# Reading the interface between a minibinder and RecO

The target is the bacterial DNA repair protein RecO: MSAKGRFLILRRFRAGDCDLMVKAYSPYGLVKLFVSEGLLPERGFLGYMEPFNLLYAVYNQSGDVLFLKDIIEVDFFSYLCFRDYSAYLWMNSLVSFVERWFVQYDPELFNMLINYLRLNPKNRAVLLIKFKLESLKRLGLYKEDIFDKKLIKIAKIIAEEDKLIKLERLKINIKDILELDTAIDSHLSNSL

The starting design is a 63-residue minibinder: MSKVEKLVRKMIRNGYTPEEIEEYLKEEGYSEKEMKIARKGIKKYLKTGFLPYYFFFFKKYLN

Structure prediction before any mutation:
Amino acid sequence: MSAKGRFLILRRFRAGDCDLMVKAYSPYGLVKLFVSEGLLPERGFLGYMEPFNLLYAVYNQSGDVLFLKDIIEVDFFSYLCFRDYSAYLWMNSLVSFVERWFVQYDPELFNMLINYLRLNPKNRAVLLIKFKLESLKRLGLYKEDIFDKKLIKIAKIIAEEDKLIKLERLKINIKDILELDTAIDSHLSNSL
Amino acid sequence: MSKVEKLVRKMIRNGYTPEEIEEYLKEEGYSEKEMKIARKGIKKYLKTGFLPYYFFFFKKYLN
Repeated sequence: MSAKGRFLILRRFRAGDCDLMVKAYSPYGLVKLFVSEGLLPERGFLGYMEPFNLLYAVYNQSGDVLFLKDIIEVDFFSYLCFRDYSAYLWMNSLVSFVERWFVQYDPELFNMLINYLRLNPKNRAVLLIKFKLESLKRLGLYKEDIFDKKLIKIAKIIAEEDKLIKLERLKINIKDILELDTAIDSHLSNSL
Repeated sequence: MSKVEKLVRKMIRNGYTPEEIEEYLKEEGYSEKEMKIARKGIKKYLKTGFLPYYFFFFKKYLN
């Protein structure tokens, strides 16, 4: 059955000699998209199958694998990190979280991810915690008691602040960021 | 996985640069043996999706 859909590429890897398998976030959740002969230049897809690109594509489904047939449109978000190492670190951090935890499709999570990919913040660690807390809210999993009492105030400040300028100014030490991150990951591991 | 490698992975996932990670580990008193493990981990966890392949392929199509 041939259909059309949007795929935000998270990772790609070789499948066999000349084929690609692409891990993407899509209306079907986290999916694997098979790209026959994707490594061959004559197939014409080499630049399109990069992490962070948003594909609008024609595909067939066979079991739990989707087979790419054609590309209708590409938003090249990968261009945002061209020669910009900081932007790459930011975008990689986002998709690493998505790959681990965004199993089901949620259109608000999808749109939020697209908006966050474009941010390229200077305060990456704080903005990443913000993204994760917003993800928990949309998953119905947010609660303050996943944090130690000394961290609840920090988590609440981040979770409730919506202005980018204010989030960029927050000074939170590395140990507190790592403890917040650990608590979020533990909560997700226990809840999903 | 060692404690240091797990920490490096977590710091990479939180958007810290290799330079920030090494500086933090030195300030926290990690040994040179642990620093070698950390540098290996930094290379490992930045490698996935990292730009050498993207830059190479993309430059070809842009030119």

The site is largely helical. The binder's first helix and the loop after it lie against RecO's S93, R124, A125, L128 and the stretch from I174 to T182. Its second helix reaches RecO's Y85, I174 and K175, while its later residues touch S78 and Y88. Every structure and every effect on binding described here is computed, not measured.

## 1. G49->L

Does G49->L weaken or strengthen binding to the target? Neither; predicted binding is steady. Binder loop residue G49 has no lasting contact, whereas leucine makes a backbone hydrogen bond to RecO's Y88. The binder shifts, bringing its L46 against the target's Y85 and its Y53 against R12, but drawing its R13 off R100. Gains and losses may cancel, and the starting design remains the current lead.

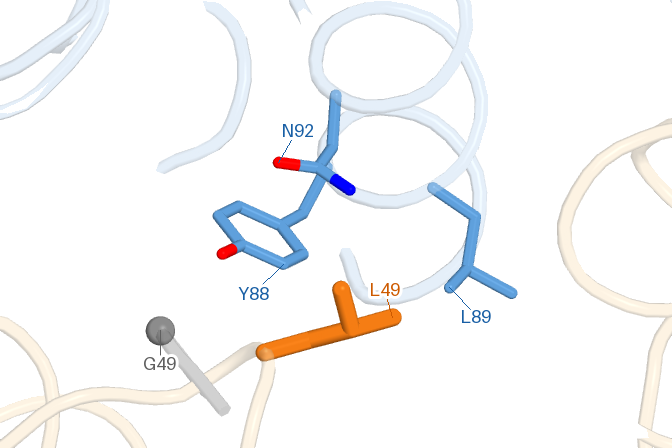
G49->L near RecO's Y88, L89 and N92, with the old binder laid onto the new pose; old side chains are gray, new ones orange and target residues blue. The close-ups each come from a single predicted structure, whose polar contacts are dashed; the discussion ignores those that don't recur across predictions.

## 2. L7->F, L46->T and Y61->R

Which direction does binding move with L7->F, L46->T and Y61->R? Sharply downward, the prediction says. Binder L7 only grazes RecO's L178, L46 brushes Y85, Y88 and L89, and Y61 has no stable partner. The variant cannot be placed reliably, and such faint contacts do not explain why. It is set aside.

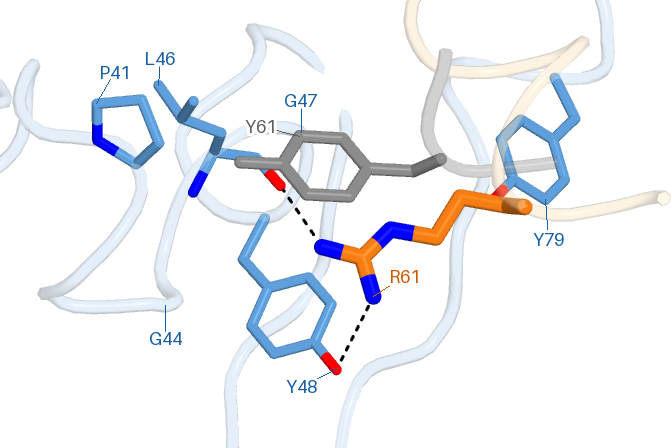
Y61->R, shown with RecO's L46, Y48 and Y79.

## 3. N14->K, Y16->F and F55->I

Are N14->K, Y16->F and F55->I tolerated without loss of affinity? No, much of the predicted affinity is lost, along with any trustworthy pose. In the current lead, which stays, N14 rests on RecO's L128 and hydrogen-bonds to D181, Y16 lies against A125, I174 and I177, and F55 has no regular contact. A long lysine may not fit where asparagine does, but no replacement is tested alone.

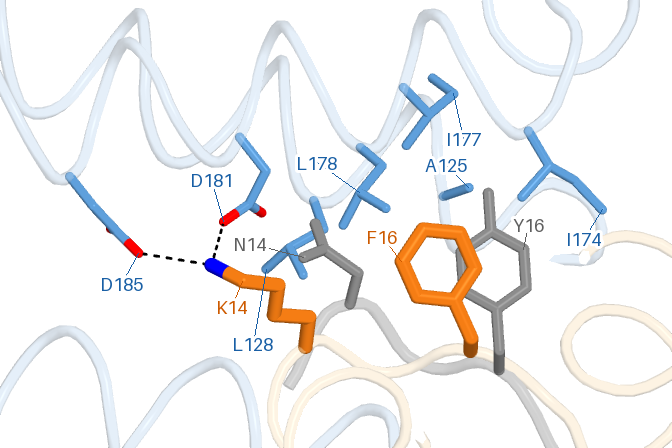
N14->K and Y16->F among RecO's A125, L128, I174, I177 and D181.

## 4. K10->S, R13->D and F50->W

Do K10->S, R13->D and F50->W weaken or strengthen binding? They weaken it in the prediction, so none is kept. Binder K10 lies on RecO's L178, forms a salt bridge with D181 and hydrogen-bonds to T182; serine hardly reaches this patch, which may be the main cost.

There are compensations. Binder D13 trades a position beside the like-charged R100 of RecO for a backbone hydrogen bond to S93, and residue 50 moves from the target's Y88 to R11 and N92. Even a new salt bridge from binder E20 to RecO's R124 is not enough.

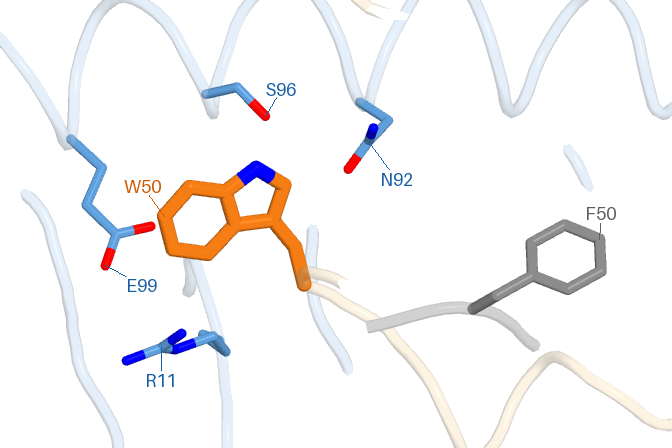
F50->W near RecO's R11 and N92, with the old binder laid onto the new pose.

## 5. E20->R

Which way does binding move with E20->R? Steeply downward in the model, which finds no dependable pose. E20, in the binder's second helix, only just touches RecO's R124. Reversing its charge plausibly puts two positive groups together, so even a light contact can restrict what a position accepts. Glutamate stays.

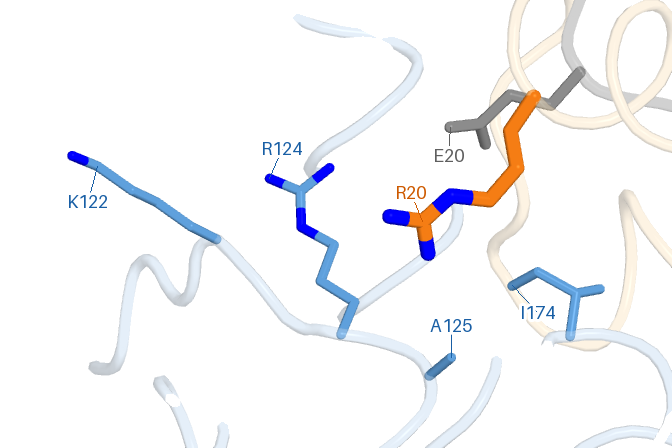
E20->R near RecO's K122, R124 and A125.

## 6. I12->Y, Y54->H and F58->T

Are I12->Y, Y54->H and F58->T tolerated? No, predicted affinity falls, and the current lead stands. Binder residue 12 gives up a backbone hydrogen bond to RecO's S93 and leans on L89. Residue 54 loses its hydrogen bond to the target's S78 backbone and merely skims E50, while 58 has no firm contact either way. The pose shifts, and the two lost bonds may outweigh the new packing.

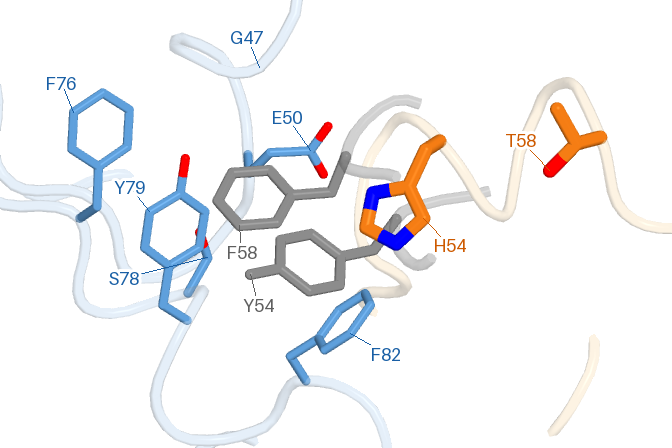
Y54->H and F58->T near RecO's E50, S78, Y79 and F82.

## 7. T17->A

Does T17->A weaken or strengthen binding? It strengthens predicted binding, and the variant becomes the current lead. In the loop after the binder's first helix, threonine presses on RecO's L89, whereas alanine only brushes Y85, L89 and R124. Meanwhile, binder E20 gains a salt bridge with the target's R124. Removing a branched side chain may let this region settle more comfortably.

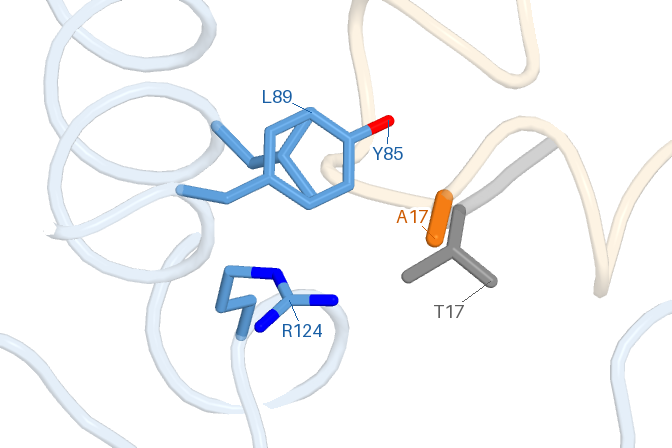
T17->A beside RecO's Y85, L89 and R124.

## 8. K10->Q, Y16->F and F50->V

Which direction does binding move with K10->Q, Y16->F and F50->V? Upward, by prediction, and all three pass into the current lead. Binder Q10 gives up lysine's salt bridge but still lies on RecO's L178, and it hydrogen-bonds to that residue's backbone, to D181 and to T182. An amide can both donate and accept hydrogen bonds, which seems to suit this patch.

Binder F16 keeps tyrosine's contacts with the target's A125, I174 and I177, so the hydroxyl looks dispensable. V50 settles on RecO's P51, where phenylalanine was only grazing E50. The credit cannot be divided among the three.

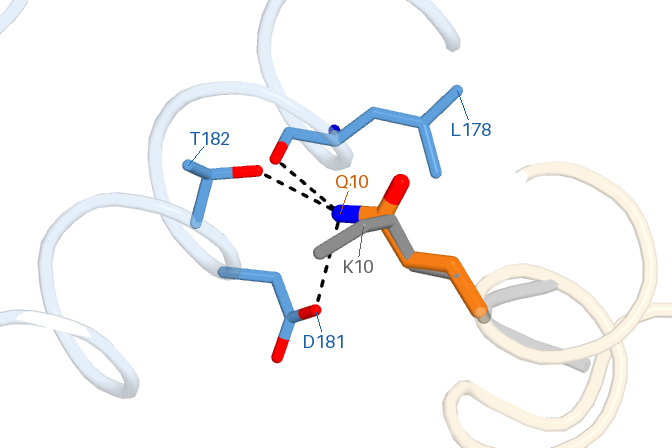
K10->Q with RecO's L178, D181 and T182.

## 9. F16->P, E19->Q and E28->A

Are F16->P, E19->Q and E28->A tolerated without loss of affinity? No, the predicted loss is large and no convincing pose emerges, so they are dropped. Proline removes the binder ring lying on RecO's A125, I174 and I177, and constrains the loop. Alanine removes binder E28's salt bridge with the target's K175. Either could matter, while binder E19 has only a slight contact with RecO's Y85 to lose.

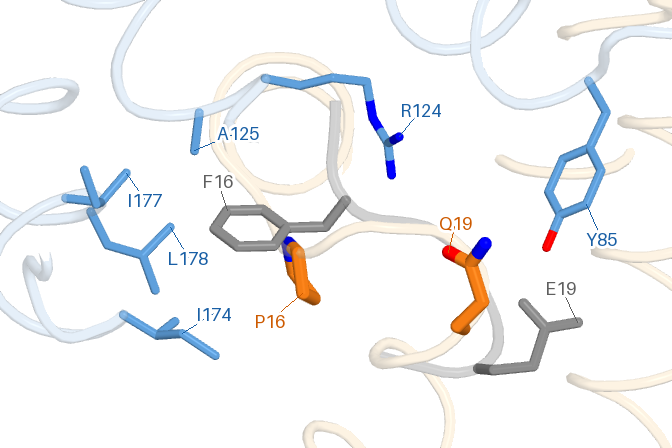
F16->P and E19->Q near RecO's Y85, A125, I174 and I177, with the variant laid onto the earlier design's pose.

## 10. L7->S, F16->V and L51->E

Do L7->S, F16->V and L51->E weaken or strengthen binding? They are predicted to weaken it, leaving the current lead in place. Binder V16 scarcely reaches RecO's I174, where phenylalanine covers three residues. S7 loses a faint contact with the target's L178, and residue 51 swaps one with E50 for one with R12. The binder's E20 and E28 salt bridges also disappear. Valine may be too small here, though it is not tested alone.

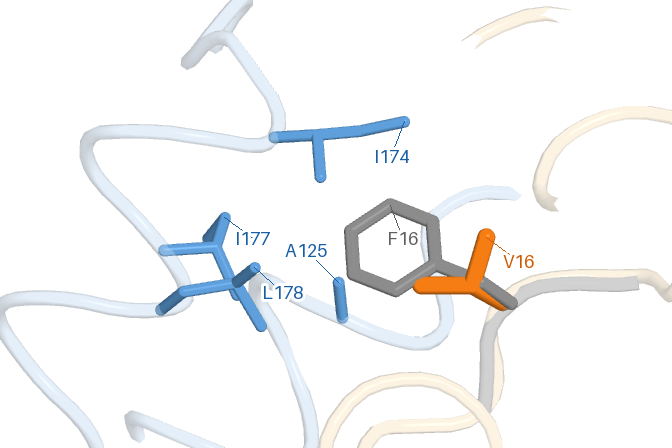
F16->V facing RecO's A125, I174, I177 and L178.

## 11. A17->I

Where does binding go with A17->I? Far downward, according to the prediction. Isoleucine makes fuller contact than alanine, lying against RecO's Y85 and S86, but the binder shifts. Its Y24 leaves the target's K175, its R13 leaves R100, and its L46 loses a backbone hydrogen bond to Y88. Bulk at 17 appears to displace contacts elsewhere, so alanine stays.

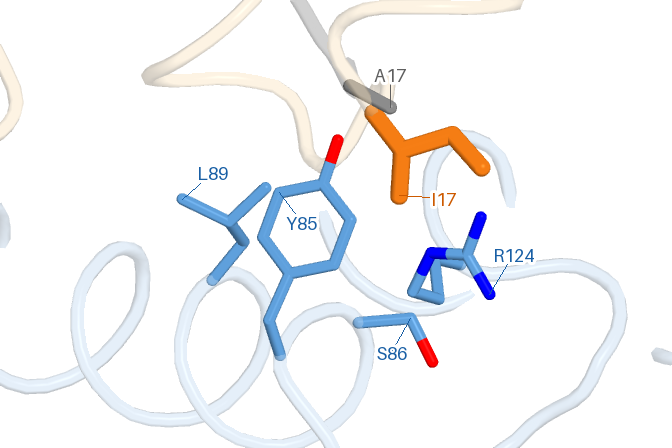
A17->I among RecO's Y85, S86, L89 and R124.

## 12. A17->S, G49->L and V50->F

Are A17->S, G49->L and V50->F tolerated? Yes, with predicted affinity about unchanged, and so the current lead is retained. Binder S17 touches RecO's L89 and R124 as lightly as alanine does, consistent with a preference for small residues. L49 makes a backbone hydrogen bond to the target's Y88, and residue 50 moves from P51 onto that same tyrosine. As the pose shifts, however, binder L46 and T48 lose their hold on it, suggesting an even exchange.

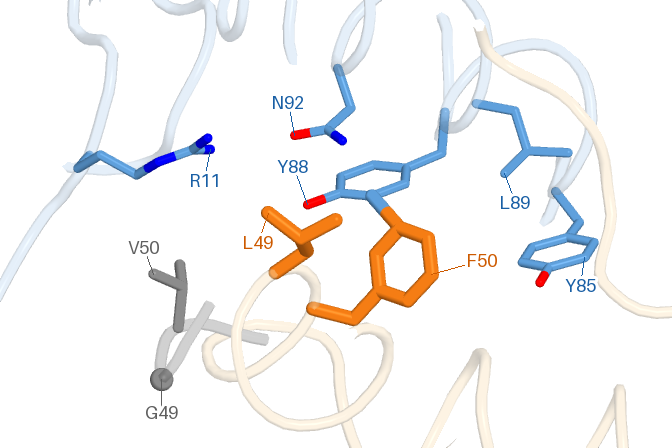
V50->F and G49->L near RecO's R11, Y88 and N92, with the old binder laid onto the new pose.

## 13. Q10->W, E28->Y and L51->R

Do Q10->W, E28->Y and L51->R weaken or strengthen binding? They weaken modelled binding greatly, leave the pose uncertain and are discarded. Tryptophan cannot reproduce binder Q10's hydrogen bonds to RecO's L178, D181 and T182, and tyrosine cannot form E28's salt bridge with K175. Binder L51 only skims the target's E50. The lost polar contacts are a plausible cause, though unconfirmed.

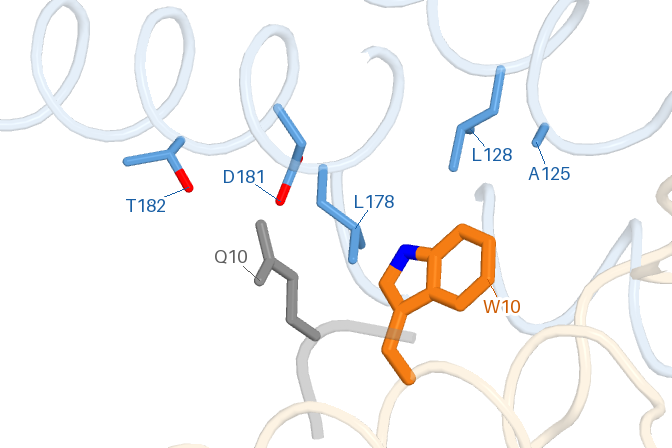
Q10->W near RecO's L178, D181 and T182, with the variant laid onto the earlier design's pose.

## 14. K47->R, T48->E and L51->K

Which direction does binding move with K47->R, T48->E and L51->K? Nowhere; the prediction stays about flat, and the current lead is unchanged. Binder residue 48 exchanges packing and a hydrogen bond with RecO's Y88 for a backbone hydrogen bond to R11. Residue 47 loses its slight contacts with both, and 51 grazes the target's P51 instead of E50. One attachment seems to substitute for another.

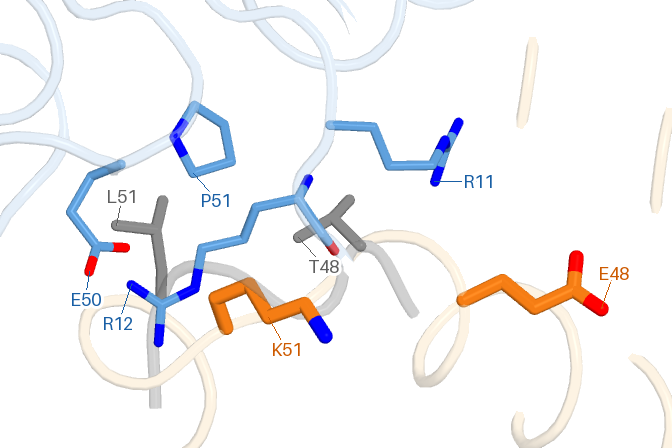
T48->E and L51->K near RecO's R11, R12, E50 and P51, with the old binder laid onto the new pose.

## 15. R13->H, G49->L and L51->G

Are R13->H, G49->L and L51->G tolerated without loss of affinity? Yes, and predicted affinity even improves, making this the current lead. Binder H13 rests on RecO's S96, ending arginine's close approach to the positive R100. L49 lies against the target's Y88 and N92, while G51 lightly touches P51, F52 and Y88. Binder T48 and V50 both engage RecO's R11, although F16 loses contact with A125 and I177.

G49->L brings no clear gain in variants 1 and 12, so any benefit probably depends on its surroundings. A flexible glycine nearby may help the loop seat the leucine, but relief of charge repulsion could also explain the result.

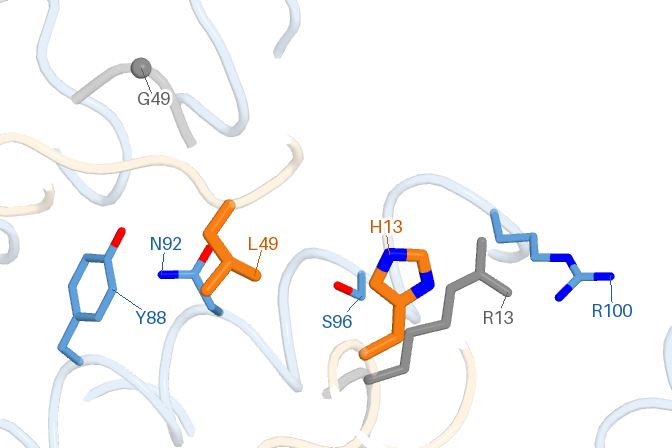
R13->H and G49->L with RecO's Y88, N92, S96 and R100.

## 16. E19->A, E28->W and L49->K

Do E19->A, E28->W and L49->K weaken or strengthen binding? They weaken it severely in the prediction and are not kept. Binder A19 loses glutamate's hydrogen bond to RecO's Y85. Residue 49 leaves the target's Y88 and N92 and puts a positive charge near R11, from which binder T48 and V50 detach as the pose shifts. W28 spreads over RecO's I174, K175 and L178, where glutamate only brushes K175, but that added surface apparently cannot compensate.

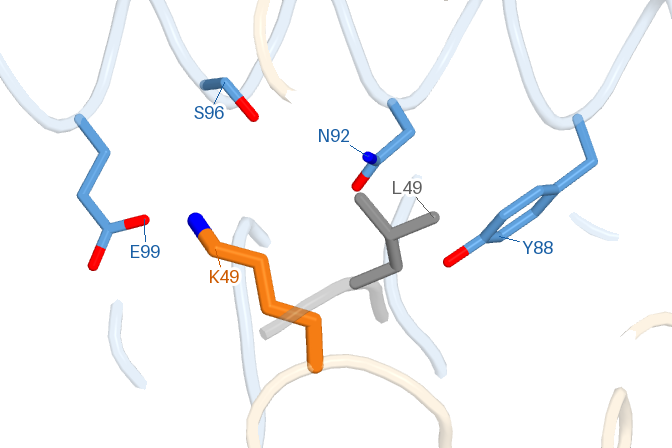
L49->K near RecO's Y88, N92, S96 and E99.

## 17. N14->P, A17->V and P52->H

Which way does binding move with N14->P, A17->V and P52->H? Far downward, by prediction, so the current lead holds. Binder P14 contacts RecO's I177, L178 and D181 but lacks asparagine's hydrogen bonds to K132 and D181, and proline may distort the helix end. V17 restores branching, moving from the target's Y85 to S86, L89 and R124. H52 abandons proline's contacts with RecO's E50 and S78. The pose shifts, and binder Q10 loses two hydrogen bonds. Any of the three could contribute.

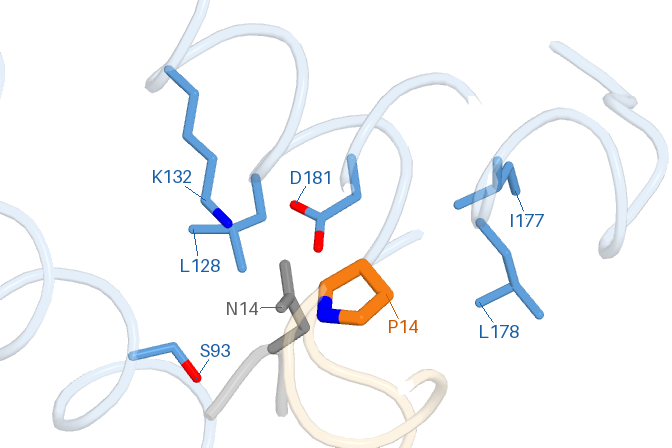
N14->P among RecO's L128, K132, I177, L178 and D181.

## What does RecO want from a binder?

The best design overall is variant 15, with a confidently modelled interface and far stronger predicted binding than the start: MSKVEKLVRQMIHNGFAPEEIEEYLKEEGYSEKEMKIARKGIKKYLKTLVGPYYFFFFKKYLN

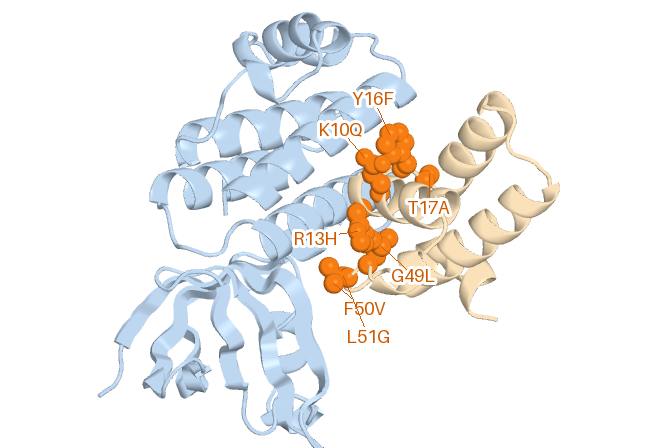
The whole final complex, with RecO pale blue, the binder pale orange and side chains that differ from the start as orange spheres.

The predictions favor amides at binder positions 10 and 14, where glutamine and asparagine together hydrogen-bond to RecO's K132, D181, T182 and the L178 backbone. Binder M11, an aromatic residue at 16 and Y24 cover the hydrophobic patch at the target's I174 and L178. Position 17 does best when small, and glutamates at 19 and 20 meet RecO's Y85 and R124.

Further along the binder, the favored loop has L49 and V50 against the target's Y88, N92 and R11, followed by glycine and proline. Binder Y53, Y54, F57 and F58 then lay aromatic rings along RecO's C81 to Y88. That loop is favored together with histidine at binder position 13, and their separate contributions are unknown.

The clearest things to avoid, each tested alone, are arginine at binder position 20 and isoleucine at 17. Evidence from combined replacements also argues against lysine at 49 and against giving up Q10, N14, E28 or the ring at 16. On this surface, the predictions favor side chains that fit without disturbing their neighbours' contacts over those that simply touch more of the target.